User: The target is a cupin from Bifidobacterium breve.

Target sequence: MPVSPIISRYDGEGLQAGYRNDKWVVCIKNWKPDNDLDGLKHLEIHHQTDEQFILISGKAILITAEITEDNGFDLKLTKLEPGVLYTVPVDGWFFTILEKETKMMIIQDSGCTAENSEYRDLNEAELNLIRAQTRELFS

Starting nanobody binder, numbered sequentially: QVQLVESGGGLVQVGGSLRLSCVVSGSISSGGRYGWYRQAPGKRREMVADIFSNGRTEYAGSVKGRFTISRDNAKKTSYLQMNNVKPEDTGVYYCRLLSRGAYWGQGTQVTVSS

Modelled complex:
């Protein structure tokens, strides 16, 4: 019998798993309030996966960070180009800022859970820096 | 409160072996990136080895091939196996965990004697 493709679509807010097996999950990610520049609160880290980001349409910024010796964040903002693969290695801090109507694909290990992931709030200085750089990058 | 406690330091003869341990206690996940650092008298603290949550490792060139970092996530422990030690390996060895924040141990002395 011929094999038909498994088809997944998602046009709602935020992240939805489109395909999952025992090894990886491929998610469809759209804008949601937490990913809006005005709603940005924290960065996240995954302890059991690299995370792959592929912008499909719209505009997005990938925030990455390293913990400094004084326990702050050393931040980097990367404006994503459509069709380019970006990887945050395991134990890397990150978050994304999306404009409305942005669509991305996310790939990660299917063993990633809330239990093996963490979040850390950004302080006001970090938020102000991100806001300023985002306005420049999106202009 | 999160606390890192190193153990296993001491005297070791040139060419010998020593195993350091770093046990994490407190309310924190078992994930994160362990690192071992050392500081010799009169020198800056330097990275020795890192191990990621998934077991991937990175080493300083001066110890590659002689030292091995490992971890046991169930025990919230990292190990540094030091083989074929040299006089320049003498120093205080610190464990560091990067997870929700940066956490450091108190250090353990390693002294390589001829």
């Amino acid at each position: 019998m011929p094999v038909s493709p498994i088809i997944s679509r998602y046009d709602g807010e935020g992240l939805q798993a489109g395909y999952r097996n025992d090894k990886w999950v491929v998610c469809i990610k759209n804008w949601k309030p937490d990913n809006d520049l005005d709603g940005l609160k924290h960065l996240e880290i995954h302890h059991q996966t690299d995370e792959q980001f592929i912008l499909i349409s719209g505009k997005a910024i990938l925030i990455t960070a390293e913990i400094t010796e004084d326990n702050g964040f050393d931040l980097k903002l990367t404006k994503l180009e459509p069709g380019v693969l970006y990887t945050v290695p395991v134990d890397g801090w990150f978050f994304t800022i999306l404009e409305k109507e942005t669509k991305m694909m996310i790939i990660q290990d299917s063993g990633c859970t809330a239990e093996n992931s963490e979040y850390r709030d950004l302080n006001e200085a970090e938020l102000n820096l991100i806001r300023a750089q985002t306005r420049e990058l999106f202009s | 409160q999160v606390q890192l406690v190193e153990s296993g330091g001491g005297l070791v003869q040139v060419g010998g072996s020593l195993r350091l341990s770093c046990v994490v206690s407190g309310s924190i996940s078992s994930g994160g990136r362990y690192g071992w650092y050392r500081q010799a008298p009169g020198k800056r603290r330097e990275m020795v080895a890192d191990i990621f949550s998934n077991g991937r490792t990175e080493y300083a060139g001066s110890v590659k091939g002689r030292f091995t970092i490992s971890r046991d996530n169930a025990k919230k422990t990292s190990y540094l196996q030091m083989n074929n030690v040299k006089p320049e390996d003498t120093g205080v060895y610190y464990c560091r965990l990067l997870s929700r924040g940066a956490y450091w141990g108190q250090g353990t002395q390693v002294t390589v004697s001829s």

Expert: All structures and binding effects here are predicted; none are measured.

User: Binder R56, in CDR2, only grazes target D50 and P89. Would R56→A make the binder better?

Expert: Probably not; it looks far worse. The candidate has no reliable modelled placement, and arginine's faint contacts do not explain so large a loss.

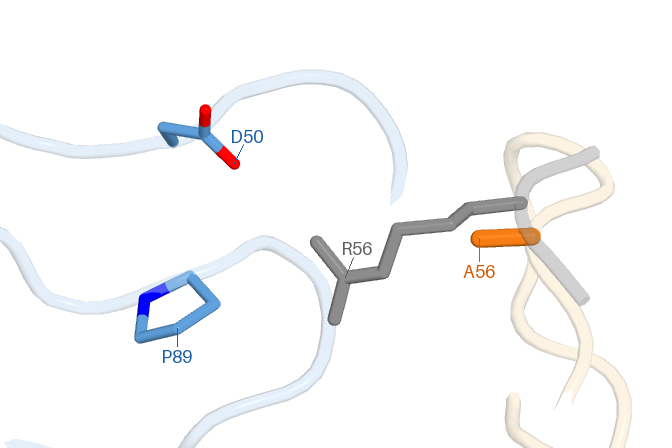
R56→A near target D50 and P89, with the old side chain gray, the new one orange and target residues blue. Throughout, dashed lines are the polar contacts of just the one model drawn; only those that persist from model to model count as bonds in the text.

User: Binder S99, in CDR3, makes a backbone hydrogen bond to target W93. Is S99→V affinity-enhancing, affinity-reducing or neutral?

Expert: Affinity-reducing, by prediction. No dependable pose emerges. Branched valine may disfavor the loop shape that bond needs.

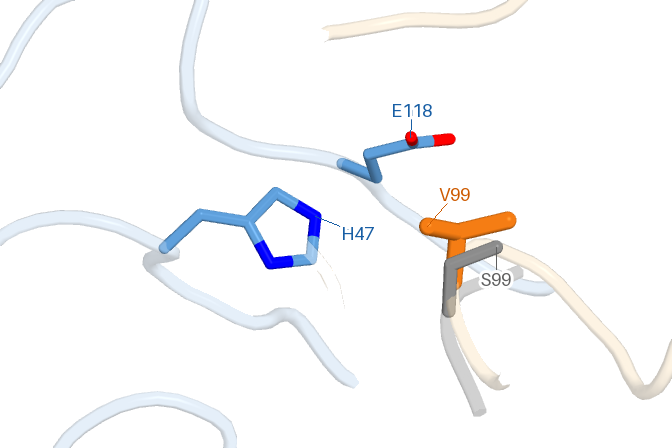
S99→V near target H47 and E118.

User: Binder G32, in CDR1, hydrogen-bonds through its backbone to target H47. Binder S53, in CDR2, rests on target H47 and bonds to target D91 through backbone and side chain. If we make G32→E/S53→F, do we lose affinity?

Expert: Yes, predicted affinity falls sharply, and the binding arrangement becomes uncertain. Larger residues may crowd this close approach, though neither edit can be blamed alone.

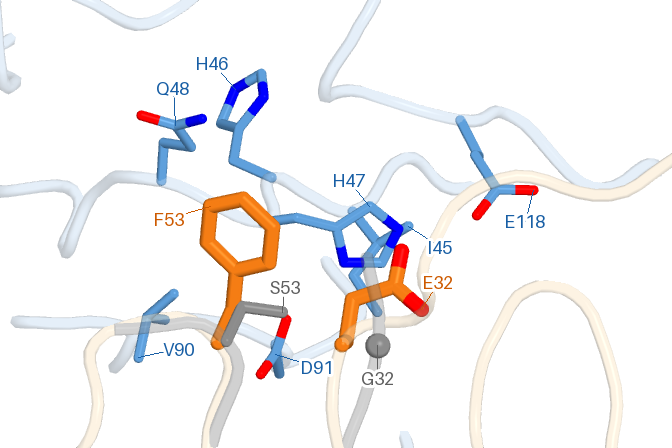
G32→E/S53→F laid onto the parent's pose, near target H47, V90 and D91.

User: Binder R100, in CDR3, lies against target E118, hydrogen-bonds to target Y119's backbone, and bonds through its own backbone to target R120. Is the R100→Y candidate stronger or weaker than the parent?

Expert: Stronger, as modelled, so it becomes the parent. Tyrosine keeps the backbone bond and trades the other contacts for packing against target R120. Its ring probably suits that arginine better than another positive charge does.

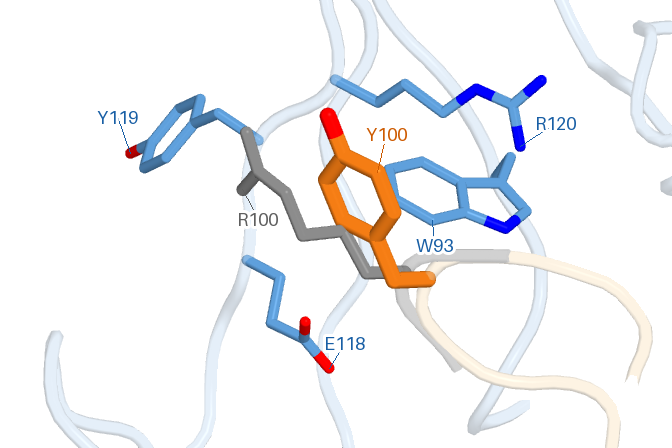
R100→Y near target W93, E118, Y119 and R120.

User: Binder Y100 now packs against and bonds to target R120. Should Y100→D bind worse than the parent?

Expert: Yes, it is expected to bind far worse, with no trustworthy pose. Aspartate might seem a partner for arginine, but it lacks the ring's surface and may be repelled by target E118.

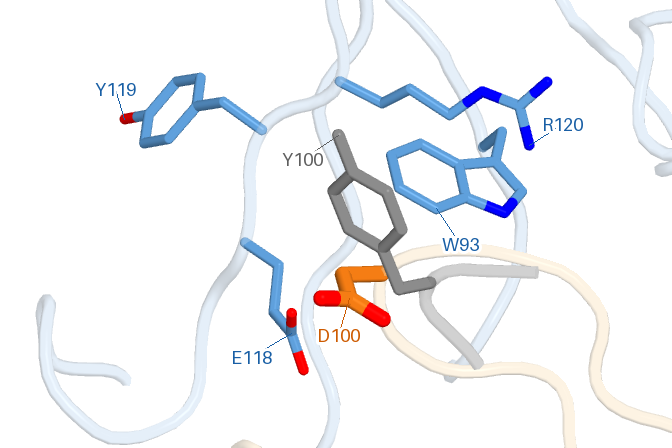
Y100→D near target W93, E118, Y119 and R120.

User: Binder G31, in CDR1, just brushes target H47. Does G31→T improve recognition?

Expert: No, predicted recognition worsens greatly. Threonine packs against target H47, binder R33 meets target D91, and binder S99 bonds to target E118. However, hydrogen bonds vanish from binder S29, G32 and S99 to target E118, H47 and W93, respectively. Glycine may allow a backbone shape that supports that network.

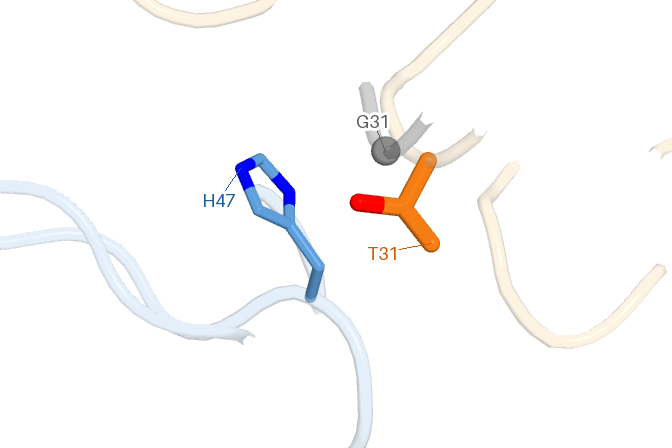
G31→T beside target H47.

User: Binder F52, in CDR2, rests on target V90, while binder G31 still skims target H47. Would G31→R/F52→H make the binder better?

Expert: Probably not; it looks worse. Arginine contacts target H47 and N116 and bonds to target E115's backbone. Histidine stays against target V90 and bonds to its backbone. Yet binder S29 and G32 lose their hydrogen bonds again, suggesting a cost of replacing glycine, although this pair does not separate the edits.

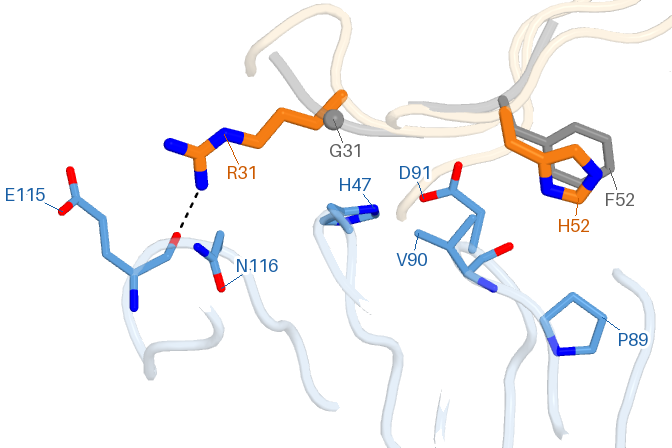
G31→R/F52→H near target H47, V90, E115 and N116.

User: Binder F52 therefore still sits against target V90. Classify F52→K as affinity-enhancing, affinity-reducing or neutral.

Expert: Affinity-enhancing in the predictions, and K52 joins Y100 in the parent. Lysine also packs against target V90, so contacts alone do not explain the gain. Its charge may complement the acidic neighborhood, including target D91.

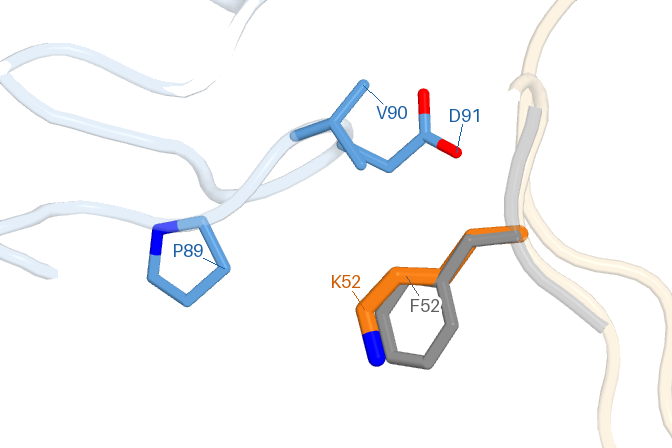
F52→K near target P89, V90 and D91.

User: In this parent, binder R33 in CDR1 forms a salt bridge with target E66 and leans on target D91. If we make R33→F, do we lose affinity?

Expert: Yes, computed affinity falls. Phenylalanine keeps the packing, and binder S99 gains a hydrogen bond to target E118, but the lost salt bridge probably matters more.

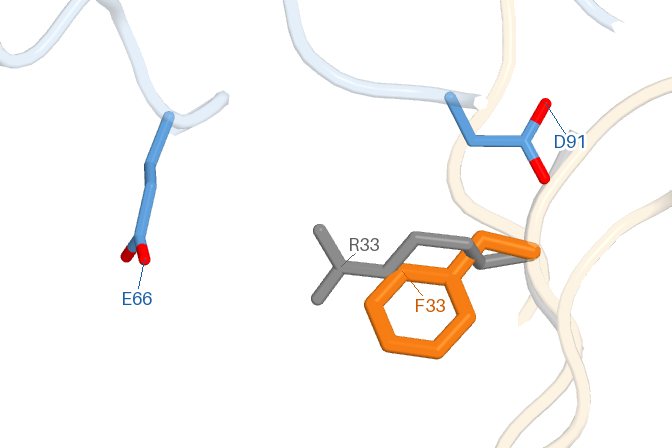
R33→F near target E66 and D91.

User: In CDR1, binder S29 hydrogen-bonds to target E118, and binder G32's backbone to target H47. Which describes S29→L/G32→F: stronger than the parent, or weaker?

Expert: Much weaker, by prediction, and it cannot be placed confidently. Leucine lacks serine's hydroxyl and phenylalanine may not fit; either or both could be responsible.

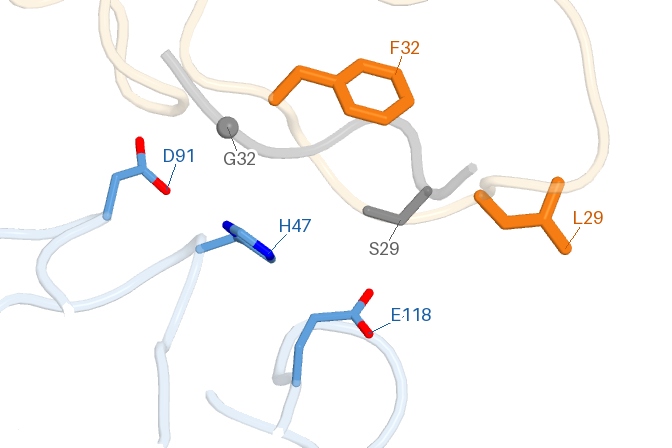
S29→L/G32→F near target H47, D91 and E118.

User: Binder Y100 holds target R120 through packing and a backbone bond. Should Y100→V bind worse than the parent?

Expert: Yes, it is predicted to bind worse. Valine retains the bond but packs against target E118 instead. It seems too short to cover target R120 as the ring does.

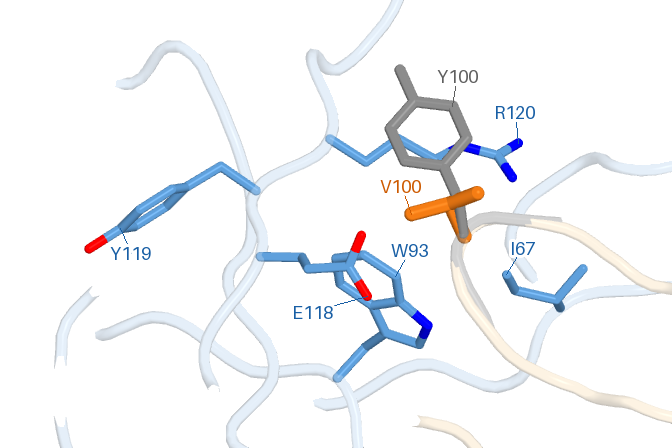
Y100→V near target I67, W93, E118, Y119 and R120.

User: Binder R33 still pairs with target E66 and contacts target D91. Does R33→L improve recognition?

Expert: No, modelled recognition worsens. Leucine hardly reaches target D91 and cannot form the salt bridge, which likely accounts for the decline.

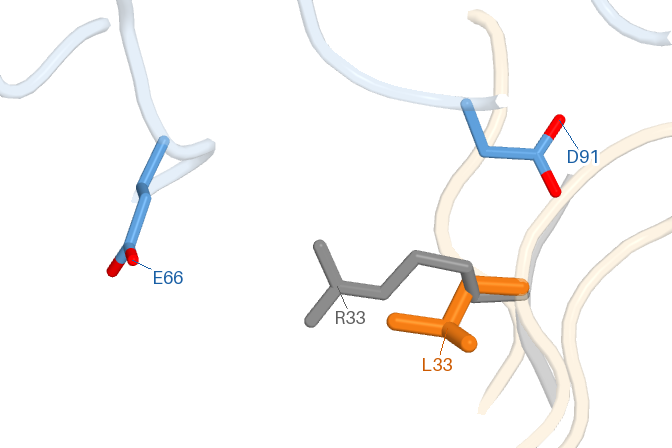
R33→L near target E66 and D91.

User: Binder G32 has its backbone bond to target H47. Would G32→I alone make the binder better?

Expert: Probably not; it looks far worse. Isoleucine loses that bond and merely grazes target D91. Binder R96 gains a bond to target I67's backbone, and binder A102 meets target E69. However, binder L98 leaves target I67, and binder Y100 loses its hold on target R120. Bulk here appears to shift the interface as far away as CDR3.

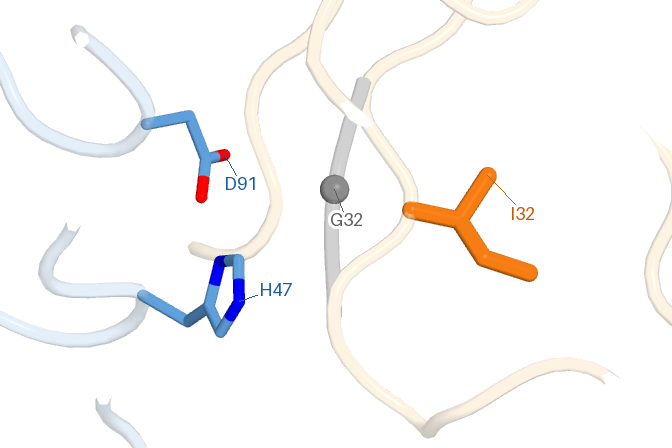
G32→I near target H47 and D91.

User: In the current parent, binder R56 forms a salt bridge with target D50. Is R56→W affinity-enhancing, affinity-reducing or neutral?

Expert: Affinity-reducing, as computed. Tryptophan finds no lasting target contact. Together with the alanine result, this suggests the position needs positive charge and reach more than bulk.

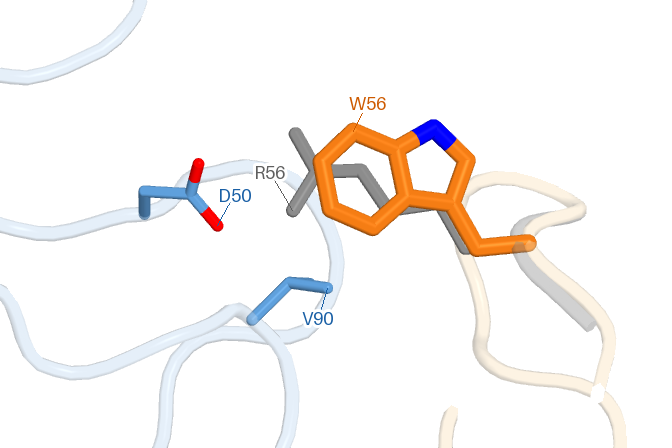
R56→W near target D50 and V90.

User: Binder R33 bridges to target E66 and rests on target D91, while binder G101, in CDR3, lightly touches target I67, N71 and R120. If we make R33→I/G101→Y, do we lose affinity?

Expert: No, we gain predicted affinity, and both edits enter the parent. Isoleucine keeps the packing on target D91 without the salt bridge, and tyrosine settles against target N71 and R120. The added ring may outweigh the lost charge pair, but neither edit appears alone, so the credit stays shared.

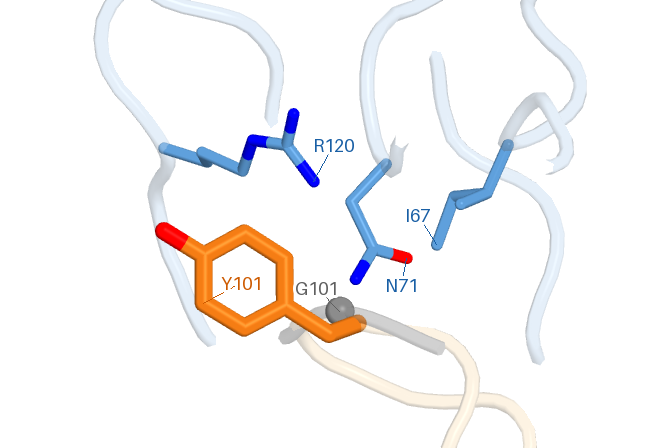
G101→Y near target I67, N71 and R120.

User: Which design is best overall?

Expert: The one carrying R33→I/F52→K/R100→Y/G101→Y. It is predicted to bind far better than the start, with a confidently modelled interface.

Final sequence: QVQLVESGGGLVQVGGSLRLSCVVSGSISSGGIYGWYRQAPGKRREMVADIKSNGRTEYAGSVKGRFTISRDNAKKTSYLQMNNVKPEDTGVYYCRLLSYYAYWGQGTQVTVSS

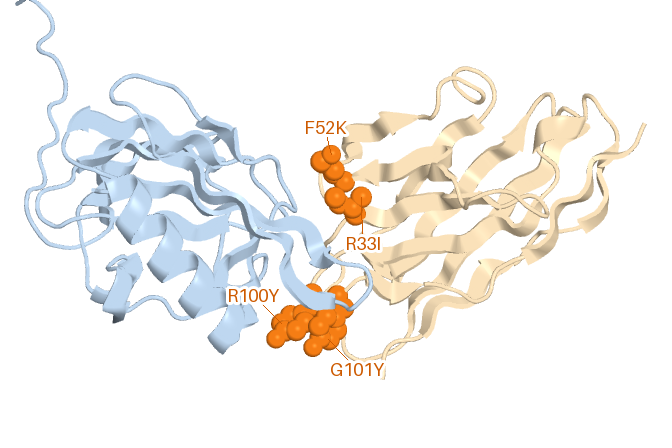
The final complex, with the target pale blue, the binder pale orange and side chains that differ from the start as orange spheres.

User: What does this target want from a binder?

Expert: In CDR3, the predictions favor tyrosine at binder 100 against target R120, and another at 101, in combination with I33, against target N71 and R120. Around them, hydrophobic binder L98 meets target I67, while the backbones of binder S99 and A102 bond to target W93 and N71.

In CDR2, they favor long, positive side chains: binder K52, which joins N54 against target V90, and binder R56, paired with target D50. Near target H47, D91 and E118, they favor small residues that preserve the hydrogen bonds: binder S29, G31, G32 and S53.

They argue against enlarging those glycines, placing valine at binder 99, using valine or aspartate at 100, removing the charge at 56, or swapping binder R33 for leucine or phenylalanine alone. New contacts appear most useful when the existing backbone bonds survive.